Client: What stands out on this target is a methionine in the middle of the site, on a helix that also carries an arginine one turn further along. The target is the SCP2 sterol-binding domain-containing protein from an Anaerolineae bacterium, and the binder is a 69-residue minibinder made of three helices.
The target sequence: MSTEKRVRRIFEKLPETFVPENAQGVKATIQFHLTGDGSGDWLVSIADGRVLVEERQIDKADLTLTLSAADYAAITSGESSAMILYALGRIKADGNLSLVMKFREMFDPSRVDQ
The starting binder: METEEEKRRKYYEKVKELIREAFRRLARHFAKNGQYEALEALEEEYENYGLDERELEKAADELMKENEQ

In silico complex, binder last:
């Protein structure tokens, strides 16, 4: 499966992984700027215990994450650690960095088909 | 003369140091901004990363390829 197809499926399934109980009081926008093969801009918006995922770019998201599409796919599949890639300089994070930690609580991959 | 295995060992240690530096930088950021829940989550993350030797070796190989031409 191509990297572009993997990325698109990840964002299509992301709302299905959403855990509203862990997003109480969260109002945030997270911009993914994916580079390389499979590049694209994906916006994840959280408010009122709900999530919206759009293929879209905004200028002033609360958190902007920039990384290759391949690295993002590897993180979500468990092939790579986000912290390791961040330490290597492969992930650029701008804005409210606490949202990175909160993201892991708000989205549970085990909620999609095994 | 430096063998390929010695180079890999050097990059393995380099990756570990980069991770420590990244954790220290993030921890300082969260503490400075009063984001103590994020700091606690980060500390749990740090404890868990050291258990995945395969990912550290993969990262070391990638860093070595990037820096050795």
């Amino acid at each position: 499966m191509s990297t572009e197809k993997r990325v698109r499926r990840i964002f299509e399934k992301l709302p299905e992984t959403f855990v509203p109980e862990n997003a109480q009081g969260v109002k945030a926008t997270i911009q993914f700027h994916l580079t390389g093969d499979g590049s694209g801009d994906w916006l994840v918006s959280i408010a009122d215990g709900r999530v919206l995922v759009e293929e879209r770019q905004i200028d002033k998201a609360d958190l902007t994450l920039t990384l290759s599409a391949a690295d993002y796919a590897a993180i979500t599949s468990g092939e790579s650690s986000a912290m390791i890639l961040y330490a290597l300089g492969r992930i650029k994070a701008d804005g409210n960095l606490s949202l990175v930690m909160k993201f892991r609580e708000m989205f549970d991959p085990s909620r999609v088909d095994q | 003369m430096e063998t390929e295995e010695e180079k890999r060992r050097k990059y393995y240690e380099k990756v570990k140091e980069l991770i420590r530096e990244a954790f220290r930088r993030l921890a300082r950021h969260f503490a400075k901004n009063g984001q103590y829940e994020a700091l606690e989550a980060l500390e749990e993350e740090y404890e868990n990363y050291g258990l995945d030797e395969r990912e550290l070796e993969k990262a070391a190989d990638e860093l070595m390829k990037e820096n050795e031409q």
That methionine is Met101 and the arginine is Arg104. What meets them at the start?

Consultant: Met101 offers a greasy, flexible surface, and the binder covers it with Phe30 from helix 1 and Ala41 and Leu42 from helix 2. Arg104 is positively charged and pairs with the binder's Glu45. Elsewhere, helix 1 lies along the target's Met83, Ile84, Tyr86 and Ala87, and Glu62 on helix 3 forms a salt bridge with the target's Arg90. All of this comes from modelled structures: contacts and effects on binding alike are computed estimates, and no experiment has tested them.

Client: The first candidate carries E45K on helix 2, facing Arg104, and E55T on helix 3, near the target's loop at Gly78 to Ser81. How does it fare?

Consultant: It comes out level with the parent in the prediction, so the parent stays. Lys45 gives up the salt bridge and puts a second positive charge near Arg104, though its chain still lies against that residue. Thr55 touches Ser80, Ser81 and Ile84 more firmly than Glu55 did. Perhaps the lost charge pairing and the added contact offset each other, but the pair can't show that.

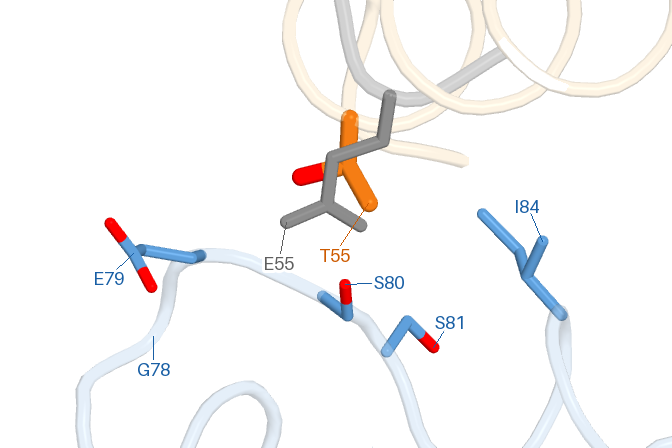
Close-up of E55T, with the old side chain in gray, the new one in orange and the target's Gly78, Glu79, Ser80, Ser81 and Ile84 in blue. In every panel, a dashed line is a polar contact in that particular model; the description keeps to bonds found in a majority of the models.

Client: Next come V15T, near the start of the helix 1 contact surface, and A38S on helix 2, beside the target's Ser98.

Consultant: This candidate is predicted to impair binding, and the parent stays. Val15 only grazed the target's Leu88, and Thr15 has no lasting contact. Ser38 still sits against Ser98, as Ala38 did. Leu18 also loses its hold on Ala87. A likely factor is that the more polar threonine suits greasy Leu88 less well, but the two edits were not separated.

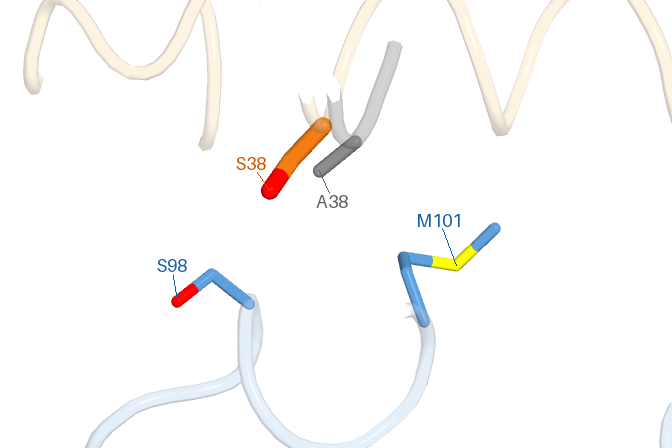
Close-up of A38S beside the target's Ser98 and Met101.

Client: What if position 38 gets bigger instead? A38L is paired with A22G, which trims a helix 1 residue lying between Tyr86 and Ala87.

Consultant: The predicted effect is strongly negative, so the parent is kept. Gly22 keeps only a light touch on Tyr86, where Ala22 had met both Tyr86 and Ala87. Leu38 still reaches Ser98, yet Leu18, Gln35 and Ala41 all lose target contacts. Glycine removes a side chain and loosens helices, while leucine adds bulk at a tight spot; either could contribute.

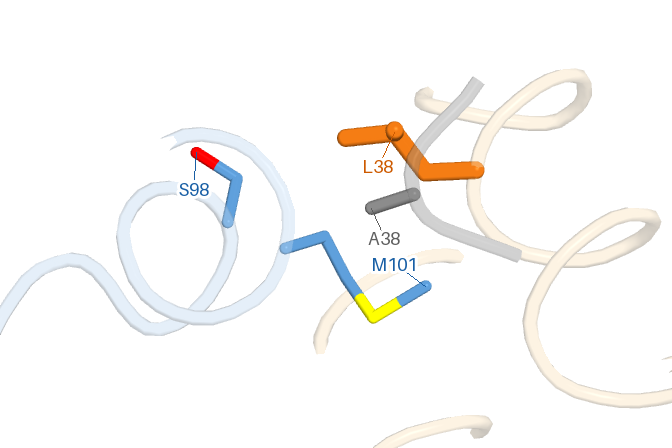
Close-up of A38L, with the target's Ser98 and Met101.

Client: The next candidate enlarges two residues, L18Y on helix 1 near Ala87 and A41L on helix 2 near Met101.

Consultant: Nothing much changes in the prediction, and the parent carries on. Tyr18 covers Leu88 as well as Ala87, and Leu41 reaches Glu105 as well as Met101. The added contact brings no predicted gain, and the contacts don't say why.

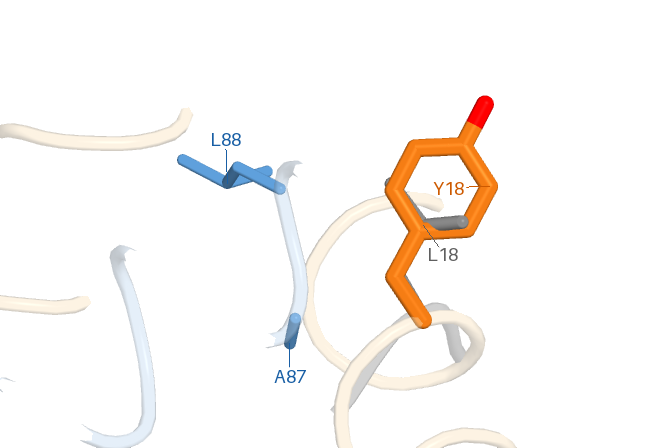
Close-up of L18Y, with the target's Ala87 and Leu88.

Client: Now V15L, a slightly larger greasy residue near Leu88, together with F30Q, which replaces the phenylalanine lying across Leu97, Ser98 and Met101.

Consultant: It falls far behind the parent, which remains in place. The model no longer places this binder reliably, so there are no new contacts to interpret. Phe30 had covered three target residues with a broad aromatic ring. Swapping it for polar glutamine is the more plausible cause, though V15L came along with it.

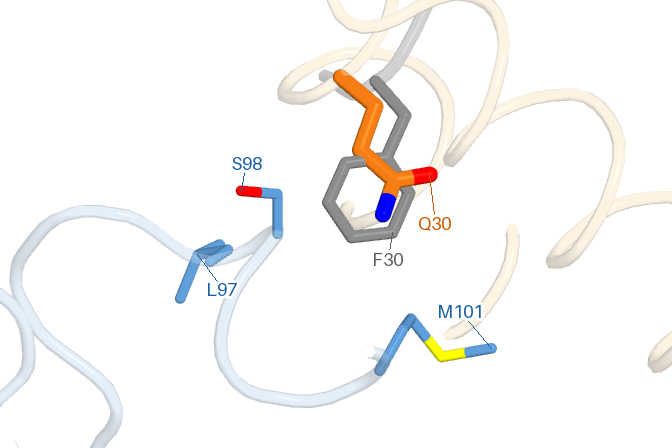
Close-up of F30Q, with the target's Leu97, Ser98 and Met101.

Client: Then L18F, an aromatic at the Ala87 position, with L42I, a change of shape but not of greasiness against Met101.

Consultant: Binding is predicted to be much worse, and the parent stays. Again the placement is too uncertain to read, so the old contacts, Leu18 on Ala87 and Leu42 on Met101, have no trustworthy counterparts. Both replacements are still hydrophobic, so simple polarity doesn't explain the drop.

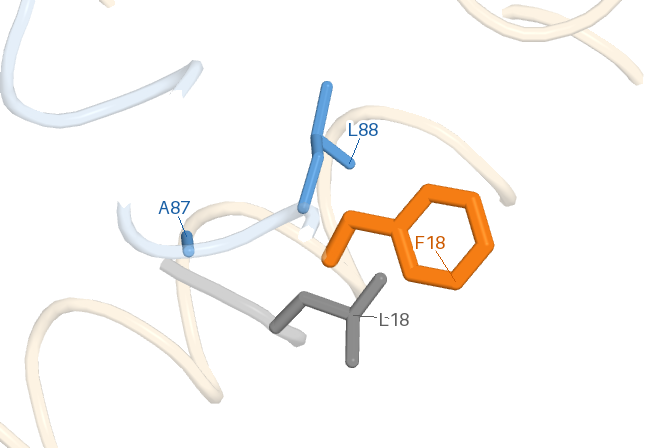
Close-up of L18F, with the target's Ala87 and Leu88.

Client: Next, A22P in the middle of helix 1, against Tyr86 and Ala87, and E62K on helix 3, where the glutamate pairs with Arg90.

Consultant: This one comes out far behind in the prediction, and the parent is retained. The modelled complex loses its dependable arrangement. Two hazards coincide: proline disrupts a helix interior, and lysine sets positive charge against positive Arg90. Which weighs more is unresolved.

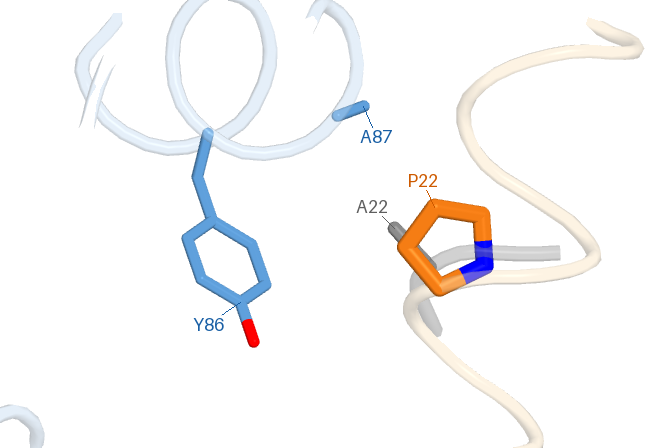
Close-up of A22P, with the target's Tyr86 and Ala87.

Client: Phenylalanine returns at position 18, this time with E62I: L18F plus a greasy residue in place of the glutamate at Arg90.

Consultant: Binding is predicted to suffer, so the parent is unchanged. This time the pose can be read. Phe18 touches both Ala87 and Leu88, and Ile62 moves onto Leu88. The salt bridge from position 62 is gone, although the binder's Glu66 takes up Arg90 instead, and Ile19 lets go of Ala87. More greasy contact at Leu88 evidently doesn't make up for the rest.

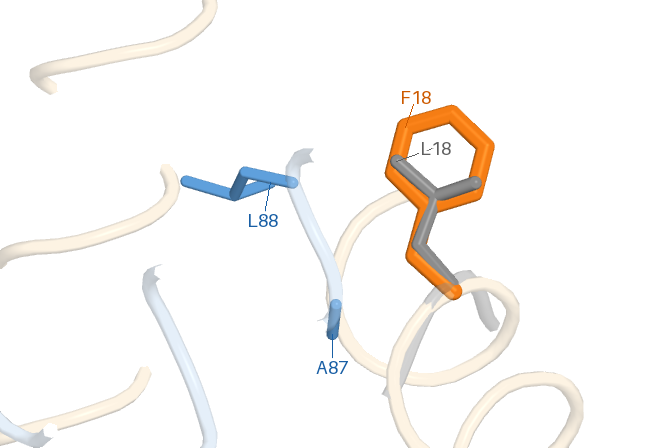
Close-up of L18F, with the target's Ala87 and Leu88.

Client: Back to positions 45 and 55 with different residues: E45L facing Arg104, and E55M by the Gly78 to Ser81 loop.

Consultant: The candidate comes out ahead in the prediction and becomes the new parent. Leu45 gives up the salt bridge but lies along Arg104, and Met55 settles firmly on Glu79, Ser80 and Ser81, where Glu55 had only light contact. Ala38 also reaches Met101 and Leu56 reaches Ile84, while Leu18 loosens from Ala87. Added hydrophobic cover may be what helps, but the two edits share the credit.

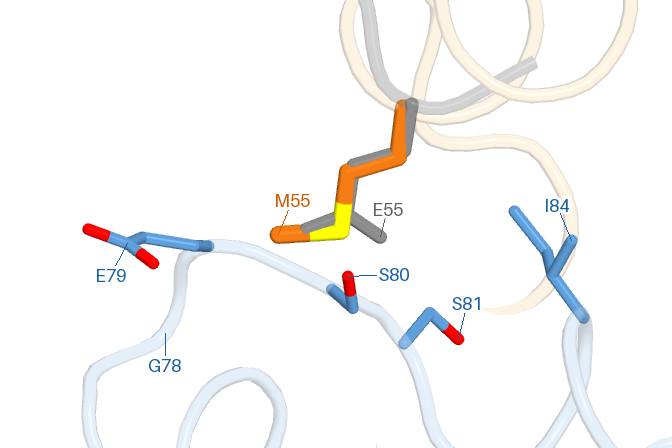
Close-up of E55M, with the target's Gly78, Glu79, Ser80, Ser81 and Ile84.

Client: On that parent, L18W puts the largest side chain yet at position 18, and K58T shortens a helix 3 lysine whose side chain hydrogen-bonds to the backbone of the target's Glu79.

Consultant: The predicted effect is strongly negative, and the parent holds. No reliable placement survives. In the parent, Leu18 only brushes Ala87 and Leu88. Tryptophan's bulk may be hard to fit there, and threonine is too short to reach as lysine does; the pair leaves both possibilities open.

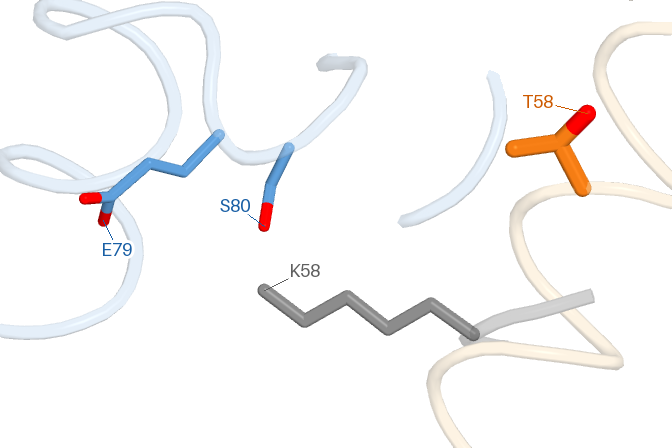
K58T laid onto the earlier design's pose, with the target's Glu79 and Ser80.

Client: A41L now appears by itself, next to Met101.

Consultant: It is predicted to bind about as well as the parent, which stays. Leu41 keeps Met101 and adds Glu105, and the binder's Glu37 pairs with Lys102 while sitting close to Glu105, a like charge. Against that, Ala38 leaves Met101 and Leu56 leaves Ile84. Gains and losses seem to balance.

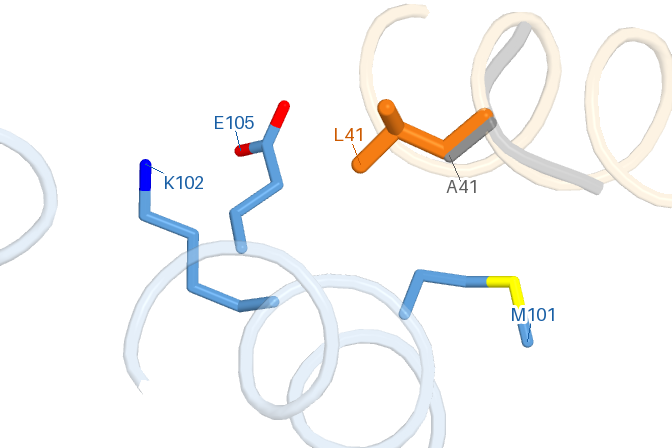
Close-up of A41L, with the target's Met101, Lys102 and Glu105.

Client: Position 30 comes up again with F30I, greasy but not aromatic, alongside Q35L in the loop, where Gln35 hydrogen-bonds to the target's Asn96.

Consultant: It drops far below the parent in the prediction, so nothing is carried forward. The binder can't be placed with confidence. Isoleucine is smaller than phenylalanine and has no ring to spread over Leu97, Ser98 and Met101, and leucine can't hydrogen-bond to Asn96 through its side chain. Either loss could matter.

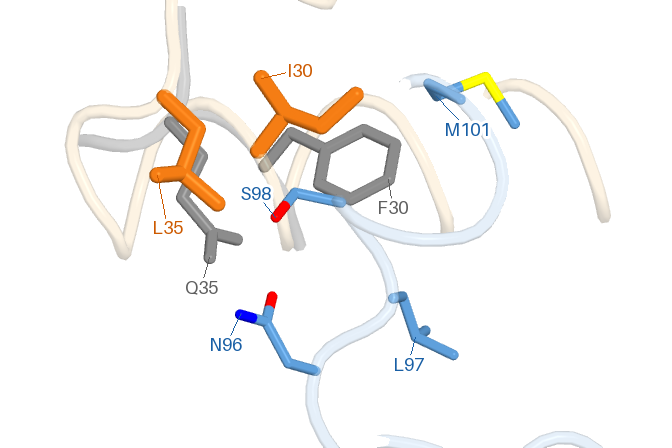
Close-up of F30I and Q35L, with the target's Asn96, Leu97, Ser98 and Met101.

Client: Y49E is a single edit near the end of helix 2, where Tyr49 sits close to Ser81 and Arg104.

Consultant: Binding is predicted to improve, and this becomes the parent. Tyr49 made only slight contact with those two residues; Glu49 forms a salt bridge with Arg104. Because the edit stands alone, the gain belongs to it, and opposite charges pairing is the natural explanation.

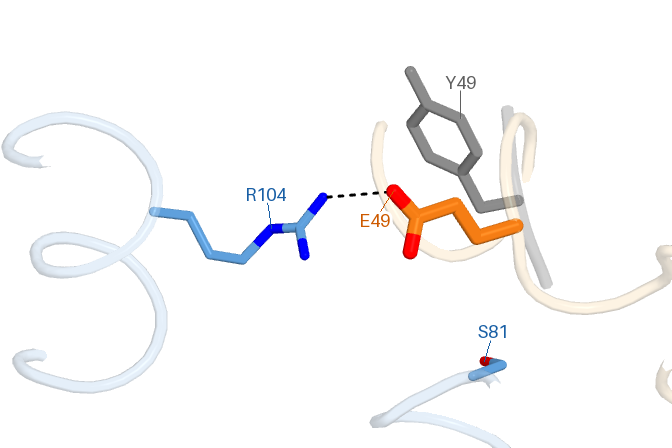
Close-up of Y49E, with the target's Ser81 and Arg104.

Client: The next candidate takes that glutamate away with E49A and adds L42Y, opposite Met83 and Met101.

Consultant: It comes out behind, and the parent stays. Ala49 has no lasting target contact, so the salt bridge to Arg104 disappears. Tyr42 keeps Met101 but not Met83, and Ile19 also loses Met83. The missing charge pair fits the result, though L42Y may share the blame.

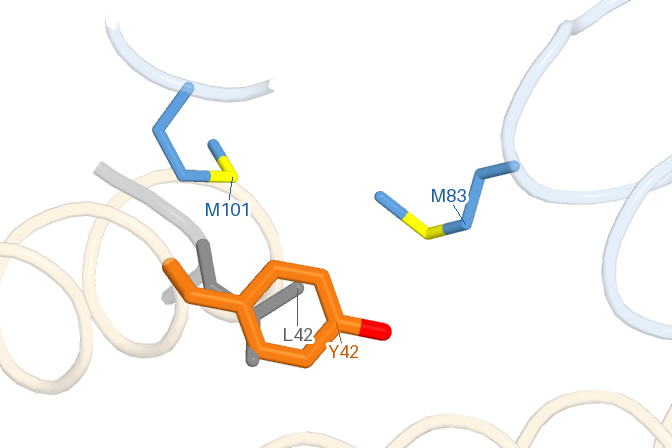
Close-up of L42Y, with the target's Met83 and Met101.

Client: E62I is back, now with L63Y, a helix 3 neighbor that has no steady contact with the target.

Consultant: Again the prediction is unfavorable, and the parent remains. Ile62 merely grazes Arg90 where Glu62 had bridged to it. Tyr63 gains Leu88, but Met55 loses Ser81. Losing a charge partner for Arg90 is a reasonable suspect, with L63Y as a possible contributor.

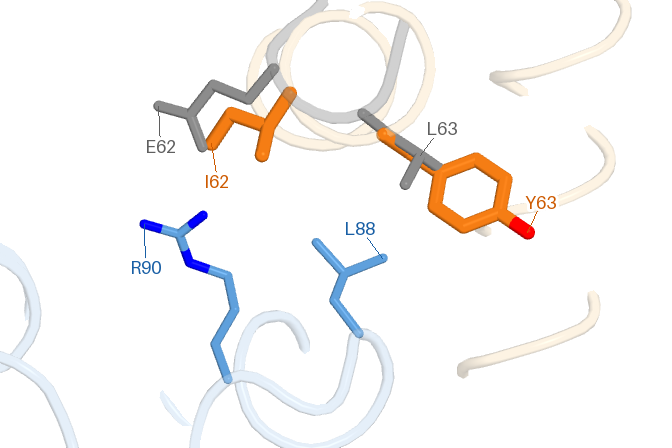
Close-up of E62I and L63Y, with the target's Leu88 and Arg90.

Client: I19A shrinks a helix 1 residue that contacts Met83, Ile84 and Ala87. With it comes Q35D in the loop, near Asn96 and Ser98.

Consultant: The predicted effect is positive, and the candidate becomes the parent. Ala19 touches Met83 and Ala87 only lightly, but Asp35 hydrogen-bonds to Ser98, where Gln35 had just weak contact. Leu45 now reaches Met101, Tyr46 reaches Met83, and Arg54's side chain hydrogen-bonds to the backbone of Gly78, while Lys58 loses its hydrogen bond to Glu79. The smaller residue may let the helices settle closer, but neither edit can be credited alone.

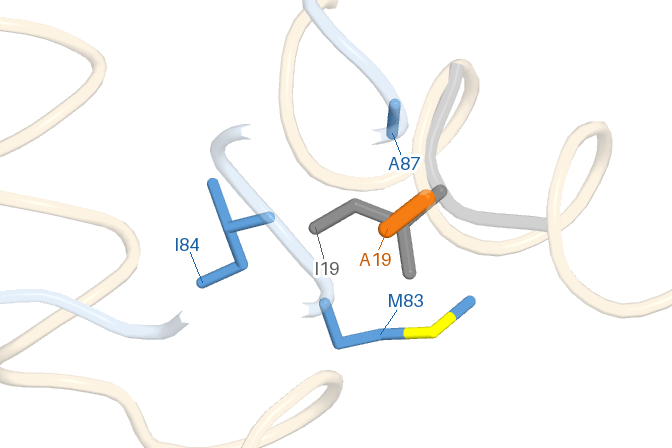
Close-up of I19A, with the target's Met83, Ile84 and Ala87.

Client: L42I gets a test of its own, against Met101.

Consultant: The prediction barely moves, and the parent stays. Ile42 still covers Met101, though Leu45 loses that residue and Glu49 loses a backbone hydrogen bond to Ser81. Both side chains are greasy and similar in size, which fits the small effect.

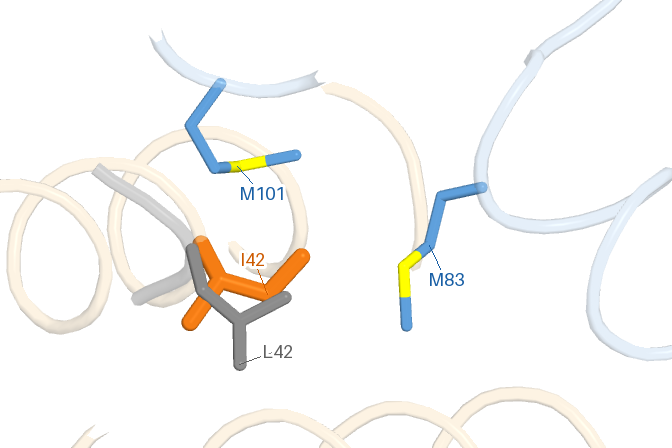
Close-up of L42I, with the target's Met83 and Met101.

Client: Then E37D, shortening the helix 2 residue paired with Lys102, and L45A, cutting back the leucine that spans Met83, Met101 and Arg104.

Consultant: The two designs are predicted to be equals, so the parent is kept. Asp37 loses Lys102, but also the nearness to like-charged Glu105. Ala45 only skims Met83 and Arg104, while Leu42 picks up Met83. That compensation may explain why so little changes.

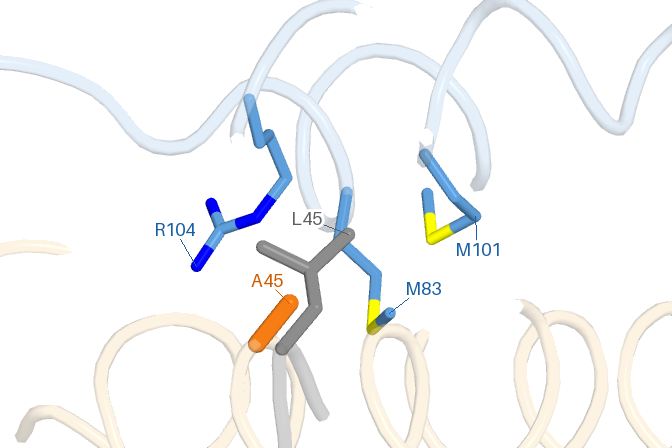
Close-up of L45A, with the target's Met83, Met101 and Arg104.

Client: And L45I, the same position with a branched greasy residue?

Consultant: No real difference is predicted, and the parent stands. Ile45 keeps Met83, Met101 and Arg104, although Glu37 loses its salt bridge with Lys102 and Glu49 its backbone hydrogen bond to Ser81. Similar size and greasiness fit the tie.

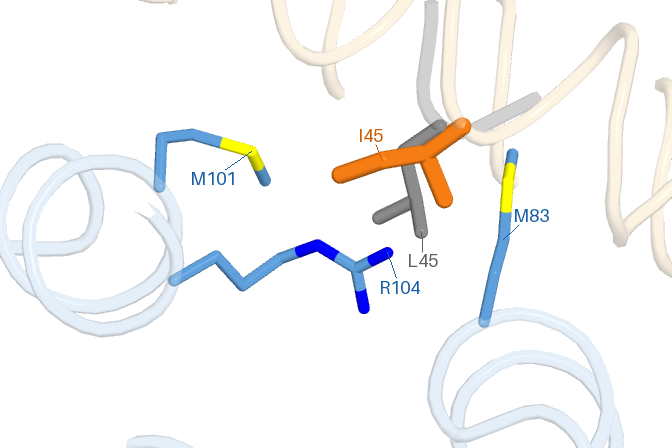
Close-up of L45I, with the target's Met83, Met101 and Arg104.

Client: Which design finishes as the best?

Consultant: The parent carrying E45L, E55M, Y49E, I19A and Q35D, which is predicted to bind far better than the starting design.
Its sequence: METEEEKRRKYYEKVKELAREAFRRLARHFAKNGDYEALEALEELYENEGLDERMLEKAADELMKENEQ

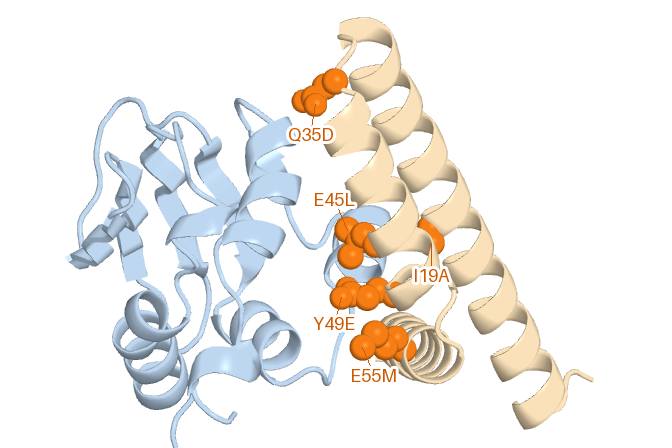
The whole final complex, target in pale blue and binder in pale orange, with the side chains that differ from the start shown as orange spheres.

Client: So what does this target want from a binder?

Consultant: The predictions favor a greasy cover over Met101, with charged partners around it. Phe30 looks central: both replacements, glutamine and isoleucine, came with large predicted losses, though each had a companion edit. Position 42 accepts leucine or isoleucine; tyrosine appeared only in a losing pair. Position 45 is forgiving, since leucine, isoleucine and even alanine came out level in the final background, the alanine alongside E37D.

For charge, an acidic residue at 49 to meet Arg104 is the clearest lesson, because Y49E gained alone. Keeping Glu62 opposite Arg90 is also favored, as every candidate that replaced it fell behind, always with another edit present. Asp35 near Ser98 and methionine at 55 on the Ser80 and Ser81 loop belong to winning pairs, so their separate value is unsettled.

On helix 1, small Ala22 suits Tyr86 and Ala87; glycine and proline there both came with large losses, again in pairs. Bulk at 18 never brought a predicted gain, and neither did leucine at 41. Position 38 is best left as alanine for now, since serine and leucine each appeared in losing pairs. What to avoid, then, is breaking helix 1, stripping the aromatic from position 30, or leaving Arg90 and Arg104 without acidic partners.